Swapping side chains on a nanobody against a bacterial nuclease

A phenylalanine on a strand of the target, a putative bacterial pre-16S rRNA nuclease, offers its aromatic ring to a 116-residue nanobody. Around it lie other strand residues, nearby helices and an acidic chain end. All structures and outcomes here are computed predictions, and none has been confirmed by experiment.

Target sequence: MIKTVLGFDFGTKYIGVAVGYTSPLMAQPLTSLIAQKGEPPWKEIDTLIKTWSPDALIVGMPLNMDGSEQPMTQSAGLFSENLKQRFHLPIFAVDERLTTIEARARLFSSGGYKALQKKAIDSVSAQLIVEMWLESTRYE

Starting binder: QLQLVESGGGLVQAGGSMRLSCAASGSISRSRMGWHRQAPGKQRELVAAIQVALTDYDDSVKGRFTISRDNTKNTVYLQMNSLKVEDTAVYYCARWSTLTNEPDYWGQGTQVTVSS

Here is the predicted structure of the unmutated complex.
């Protein structure tokens, strides 16, 4: 039974991270990690996994608005395969076509332009990814 | 209650191709969906799975089988190329439970028979 998850908003420079719980259903933004030369910071990811002990990992899949793949889709797929190989946890995918727009809106409504820091946007985008995954569990 | 109905199975010569379809009675766009197969006297085994753009294949079918989905039709496909006699089995469509990470809905199965 999955109880705790970590969600990732993958990017080649930054990776947003959030945590989620299935009881009660809630998600919280955690941080934004810096990827060096396109390489995810695996040591920092390992530390997050050890700290939060997730039962599964969630990765956002960036698609074109028509549902087709784009180059970042393949990069997120490779990141997902690396997560599976390194940590041996189930990997779930979420369609993330609108998460960045909503993350910016949430941050702006809570703190105006000052809240629109890149690090905050990434972690709230990851929070939205986790929330979309949690919402799918309500229809089971 | 989700229902899954497979179609497209039948008899095919080795080296041939076949496409299986799995029609779902409800939305599958967010679900992990996949195909398992069971040959006589053997355990049911995963063949392929898909969630959004992530795909996963059994090593024995990589490069020959392709899983895909059409969310507007709530349908999952398995394109099987370069078929071998050992691919003969009943093929089952499945949907995974998000919370348990186990299949919780199964189709009735469709027979695929590959003759030499």
């Amino acid at each position: 039974m999955i109880k705790t998850v970590l969600g990732f908003d993958f990017g080649t420079k930054y990776i947003g991270v959030a945590v989620g719980y299935t009881s009660p259903l809630m998600a919280q933004p955690l941080t934004s990690l810096i990827a060096q030369k396109g390489e995810p910071p695996w040591k920092e990811i390992d530390t997050l996994i050890k700290t939060w002990s997730p039962d599964a990992l969630i990765v956002g899949m960036p698609l074109n608005m028509d549902g087709s793949e784009q180059p970042m889709t393949q990069s997120a797929g490779l990141f997902s395969e690396n997560l599976k190989q390194r940590f041996h946890l189930p990997i779930f995918a979420v369609d993330e076509r609108l998460t960045t727009i909503e993350a910016r809106a949430r941050l702006f409504s809570s703190g105006g332009y000052k809240a629109l820091q890149k690090k905050a946007i990434d972690s709230v985008s990851a929070q939205l990814i986790v929330e979309m995954w949690l919402e799918s569990t309500r229809y089971e | 209650q989700l229902q899954l109905v497979e179609s497209g199975g039948g008899l095919v010569q080795a080296g041939g191709s076949m496409r299986l379809s799995c029609a779902a009675s409800g939305s599958i766009s967010r679900s992990r969906m996949g195909w398992h197969r069971q040959a006589p006297g053997k355990q049911r085994e995963l063949v392929a799975a898909i969630q959004v753009a992530l795909t996963d294949y059994d090593d024995s079918v990589k490069g020959r089988f392709t899983i895909s989905r059409d969310n507007t039709k709530n349908t999952v496909y398995l394109q099987m190329n370069s078929l071998k006699v050992e691919d003969t089995a009943v093929y089952y469509c499945a949907r995974w439970s998000t919370l348990t990470n186990e299949p919780d809905y199964w189709g009735q199965g469709t027979q695929v028979t590959v003759s030499s």

Numbering runs sequentially along each chain, without an antibody scheme. In the starting model, the binder's CDR2 loop lies against the target strand carrying Phe92 and Ala93, CDR3 reaches the target's Ile2, Trp133 and terminal Glu140, and CDR1 touches the helix bearing Ser136.

Does isoleucine in place of Val52, with asparagine in place of Ser97, improve the nanobody's binding, or is the pair a liability?

Result: Neither; the pair is predicted to be neutral, and the starting design stays. In CDR2, Ile52 keeps valine's contacts with the target's Met61, Ala93 and Val94 but loses Asp95. In CDR3, Asn97 rests against the target's Glu140 without serine's hydrogen bond. Both changes seem tolerable, although their effects could cancel.

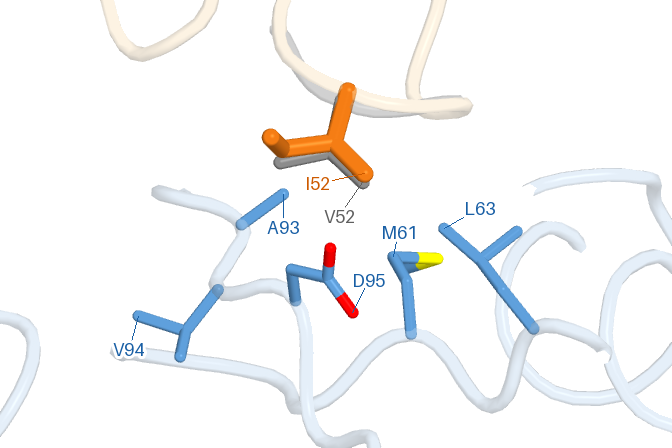
Isoleucine (orange, new) in place of Val52 (gray, old), with the target's Met61, Leu63, Ala93, Val94 and Asp95 in blue. Dashes in these pictures mark polar contacts in a single prediction; the text counts only contacts that most of the models share.

Do serine in place of Leu99 and methionine in place of Asn101 leave the binder's affinity intact?

Result: No, predicted affinity drops. Leu99 pairs its backbone with the target's Ile2 and lies against Thr22 and Thr137, while Asn101 meets the target's Pro90 and Phe92. The variant cannot be placed reliably. Losing leucine's nonpolar bulk may matter, but either CDR3 swap could be responsible.

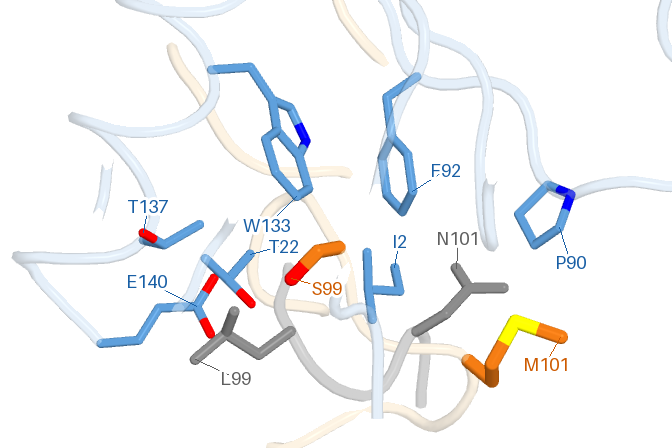
Serine in place of Leu99 and methionine in place of Asn101, laid onto the earlier pose beside the target's Ile2, Thr22, Pro90, Phe92 and Thr137.

True or false: relative to the best design so far, isoleucine in place of Ser29 would favor binding.

Result: False; predicted binding is about the same, and the swap is not kept. Neither residue makes a lasting target contact from this CDR1 position, so the added hydrocarbon probably has nothing to cover.

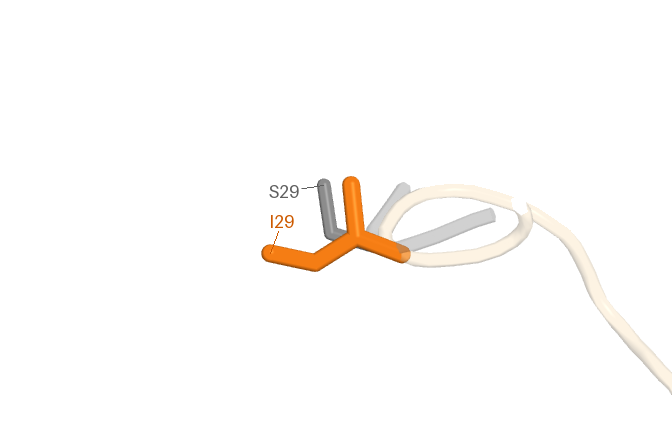
Isoleucine in place of Ser29, with no target residue near enough to draw.

How does the variant with isoleucine in place of Leu54 compare in affinity with the best design so far?

Result: It is predicted to fall short. Leu54 in CDR2 sits against the target's Ser80 and Ala93, whereas the variant's position is uncertain. The side chains are equal in size, which suggests that shape matters: isoleucine branches closer to the backbone.

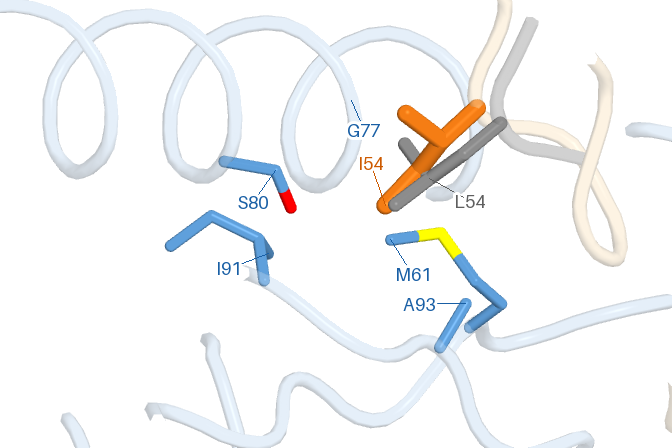
Isoleucine in place of Leu54, near the target's Met61, Gly77, Ser80, Ile91 and Ala93.

Do leucine in place of Gln51 and histidine in place of Ala53 improve binding, or are they a liability?

Result: They are a large predicted liability. Gln51 lies on the target's Phe92 and Ala93 and hydrogen-bonds to the Ala93 backbone, while Ala53 touches the target's Glu69. No dependable arrangement emerges for the variant. A leucine side chain cannot form that bond and histidine may crowd CDR2, but the effects cannot be separated.

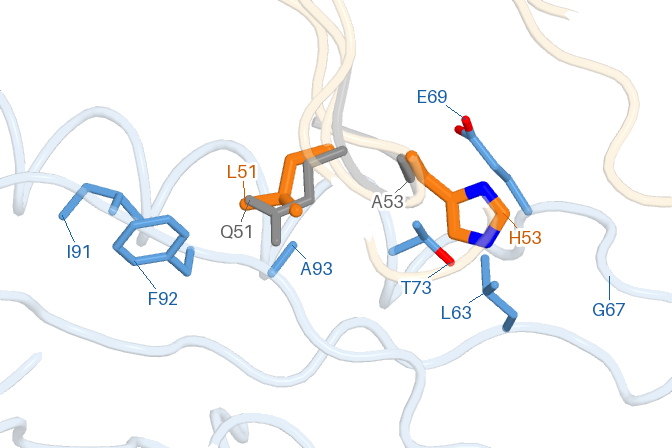
Leucine in place of Gln51 and histidine in place of Ala53, laid onto the earlier pose near the target's Glu69, Phe92 and Ala93.

Does lysine in place of Arg32 leave affinity unchanged?

Result: No, predicted affinity actually increases, and this becomes the best design so far. Neither CDR1 residue holds a steady target contact, but the binder's Gln51 gains a hydrogen bond to the backbone of the target's Ile91. Lysine keeps the positive charge with a smaller tip, perhaps letting neighboring residues settle differently.

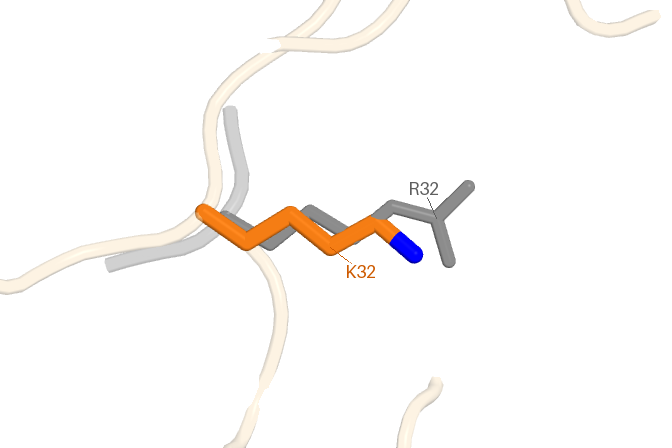
Lysine in place of Arg32, with no target residue within drawing range.

True or false: arginine in place of Ser29, together with leucine in place of Thr98, would favor binding.

Result: True, as modelled, and both swaps are carried forward. Thr98 in CDR3 touches the target's Trp133 and Thr137 and hydrogen-bonds to Glu140. Leu98 gives up the side-chain bond, keeps the backbone one, and extends its packing to the target's Phe92, Ser136 and Glu140. Arg29 comes near the target's Arg97, a potentially repulsive pairing where serine had no contact. Leucine's fit against the aromatic rings is the likelier explanation, though this variant does not isolate it.

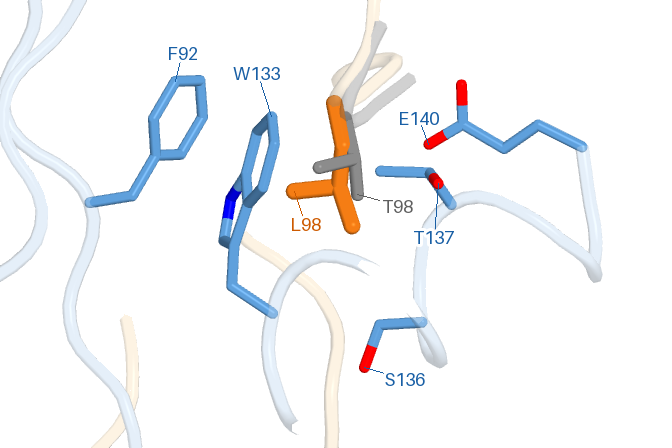
Leucine in place of Thr98, among the target's Phe92, Trp133, Ser136, Thr137 and Glu140.

How does the variant with valine in place of Asn101 compare with the best design so far?

Result: Its predicted affinity falls far short. Asn101 rests on the target's Pro90 and Phe92, and with valine the binder has no reliable placement. Those nonpolar partners might seem to suit valine, so the contacts do not explain the loss. Asparagine may support the shape of CDR3.

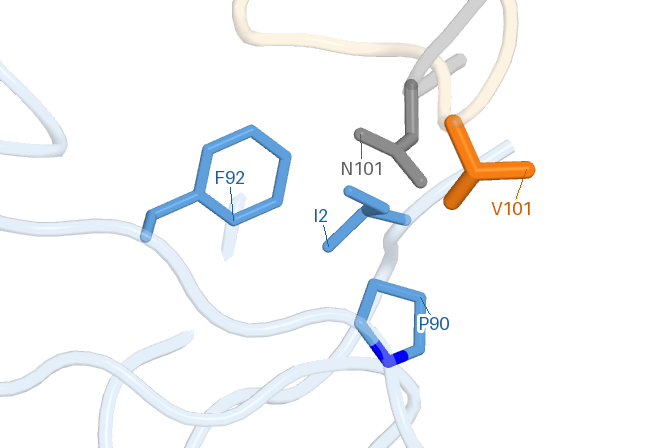
Valine in place of Asn101, beside the target's Ile2, Pro90 and Phe92.

Do tryptophan in place of Arg95 and isoleucine in place of Ser97 help the binder, or are they a liability?

Result: They are a severe liability for predicted binding. The binder's Arg95 grazes the target's Glu140 and Ser97 hydrogen-bonds to it; the variant's contacts cannot be trusted. Hydrophobic groups may suit this acidic chain end poorly, or their bulk may distort CDR3. Neither swap can be blamed alone.

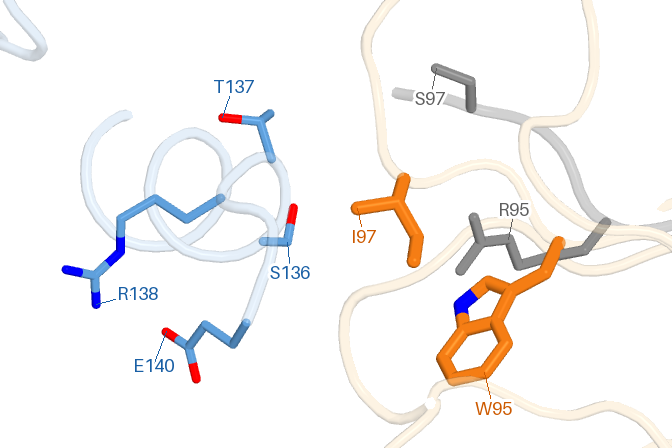
Tryptophan in place of Arg95 and isoleucine in place of Ser97, with the target's Ser136, Thr137, Arg138 and Glu140.

Does threonine in place of Ser97 leave affinity intact?

Result: Yes, predicted affinity is about the same, and serine stays. Thr97 only brushes the target's Glu140, losing the hydrogen bond, while the binder's Asp104 no longer sits near that like charge. The bond may be worth little, or reduced repulsion may offset its loss.

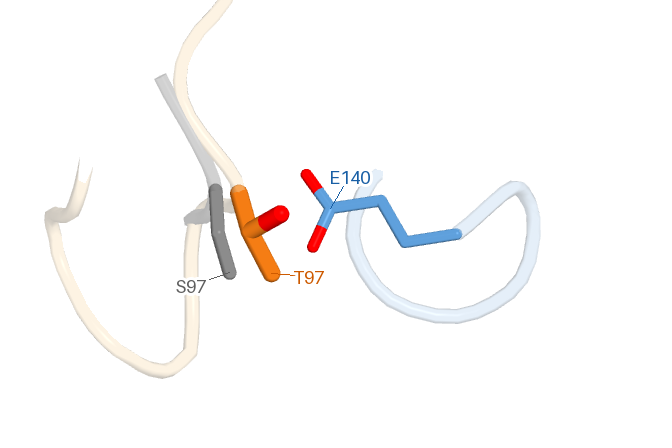
Threonine in place of Ser97, beside the target's Glu140.

True or false: tyrosine in place of Leu99 would favor binding.

Result: False; it is predicted to disfavor binding strongly. Leu99 fits against the target's Thr22 and Thr137 while its backbone bonds to Ile2, but the tyrosine variant finds no convincing position. The longer, rigid side chain may not fit there. Together with the earlier serine-containing variant, this suggests a preference for a medium-sized aliphatic residue.

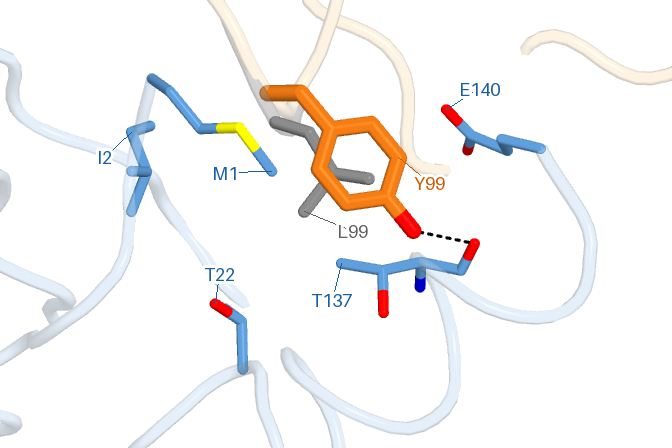
Tyrosine in place of Leu99, near the target's Met1, Ile2, Thr22, Thr137 and Glu140.

How does the variant with threonine in place of Ser97 and valine in place of Leu98 compare with the best design so far?

Result: It falls far short in computed affinity. Val98 retains the target's Trp133 and Glu140 but loses Phe92, Ser136 and Thr137. The binder's Leu99 picks up the target's Met1, and Thr97 and Asp104 behave as in the threonine-only variant. Because that variant is neutral, valine's shorter reach is the probable cause.

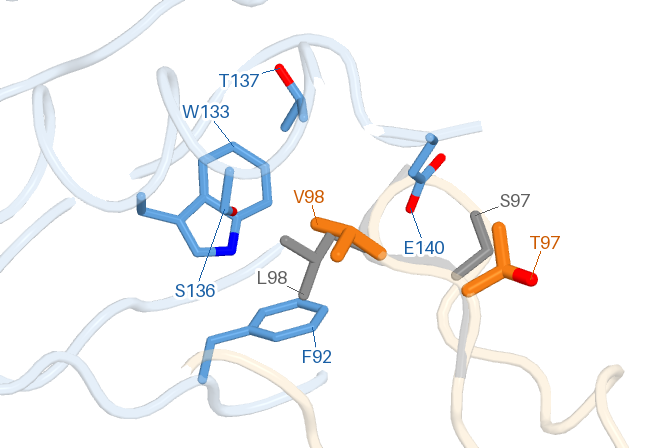
Threonine in place of Ser97 and valine in place of Leu98, with the target's Phe92, Trp133, Ser136, Thr137 and Glu140.

Does phenylalanine in place of Trp96 improve binding, or is it a liability?

Result: It improves predicted binding and is carried forward. Either CDR3 ring scarcely reaches the target's Glu140. Elsewhere, the binder's Lys32 now lies against the target's Phe92, and Gln51 loses its bond to the target's Ile91. The benefit appears indirect, perhaps because a smaller ring lets the loops repack.

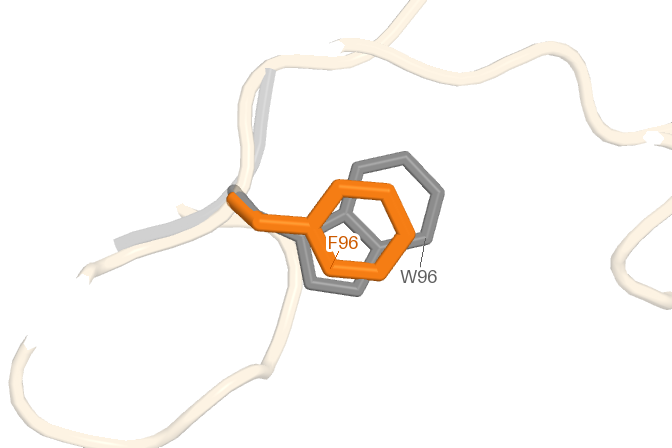
Phenylalanine in place of Trp96, with no target residue close enough to show.

Does proline in place of Val52 leave affinity intact?

Result: No, predicted affinity drops sharply. Val52 covers the target's Met61, Ala93, Val94 and Asp95, whereas proline keeps no stable contact. Among binder neighbors, Lys32 leaves the target's Phe92, Leu54 leaves Ser80, Ala53 shifts from Glu69 to Met61, and Gln51 regains its bond to Ile91. Proline's constrained backbone probably reshapes CDR2.

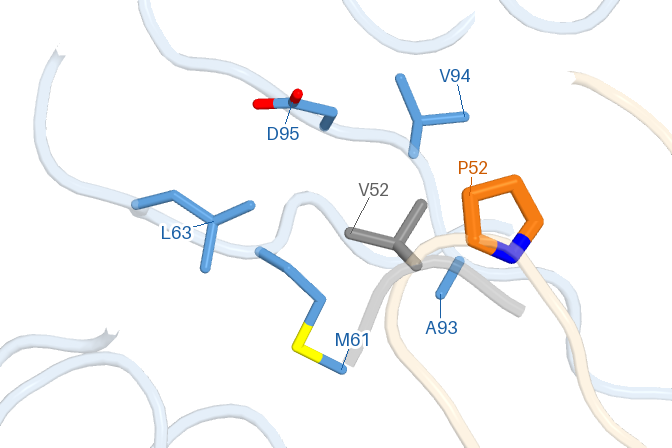
Proline in place of Val52, near the target's Met61, Leu63, Ala93, Val94 and Asp95.

True or false: glutamate in place of Ala53, with tyrosine in place of Leu54, would favor binding.

Result: False; binding is expected to be far weaker. Ala53 touches the target's Glu69, and Leu54 by now meets the target's Met61 as well as Ser80 and Ala93. The variant's placement is unresolved. Glutamate could repel Glu69 and tyrosine could overfill leucine's space, but their shares are unknown.

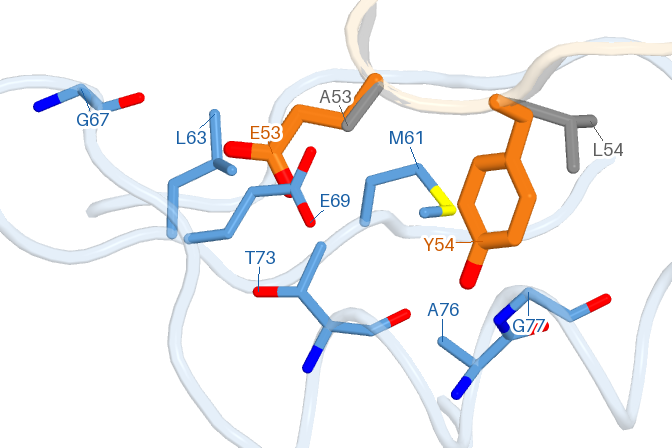
Glutamate in place of Ala53 and tyrosine in place of Leu54, laid onto the earlier pose near the target's Met61, Leu63, Glu69, Thr73 and Gly77.

How does the variant with histidine in place of Ser97 and valine in place of Asn101 compare with the best design so far?

Result: Its predicted affinity is far lower. Ser97 bonds to the target's Glu140 and Asn101 meets the target's Pro90 and Phe92, but the new residues cannot be located with confidence. Valine alone already gives a large drop, so little can be concluded about histidine.

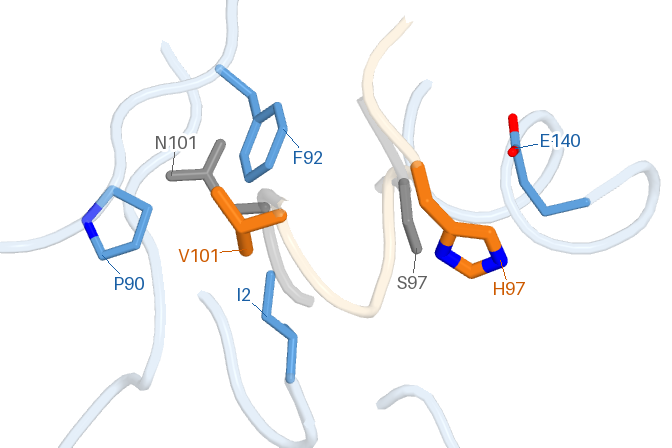
Histidine in place of Ser97 and valine in place of Asn101, with the target's Ile2, Pro90, Phe92 and Glu140.

The best design overall has arginine in place of Ser29, lysine in place of Arg32, phenylalanine in place of Trp96 and leucine in place of Thr98. Its predicted binding is far better than that of the start, and its interface is modelled with moderate confidence.

Final binder: QLQLVESGGGLVQAGGSMRLSCAASGSIRRSKMGWHRQAPGKQRELVAAIQVALTDYDDSVKGRFTISRDNTKNTVYLQMNSLKVEDTAVYYCARFSLLTNEPDYWGQGTQVTVSS

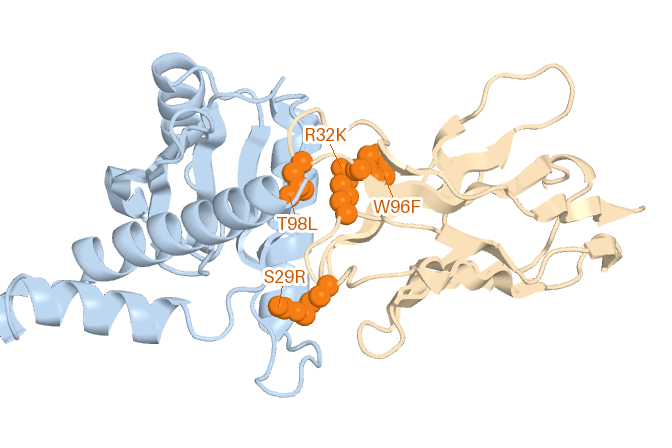
The final complex, with the target in pale blue, the binder in pale orange and side chains that differ from the start as orange spheres.

The predictions favor a binder that covers the target's Phe92 strand and nearby Trp133 with closely fitted side chains. In CDR2, that means a hydrogen-bonding glutamine at 51, valine or isoleucine at 52, probably a small residue at 53, and leucine at 54. The binder's Asp56 forms a salt bridge with the target's Lys84, though its worth is untested. In CDR3, they favor leucine at 98 to reach the aromatic rings, leucine at 99 beside the target's Ile2, and asparagine at 101, while 97 tolerates small polar residues. Lysine at 32 and phenylalanine at 96 seem to help largely by adjusting their surroundings.

The predictions disfavor proline at binder position 52, tyrosine at 99, and branching next to the backbone at 54, 101 and probably 98. Paired swaps also counsel caution over bulky or acidic residues at 53 and hydrophobic ones at 95 and 97. On this surface, a side chain's shape appears to count for more than hydrophobicity alone.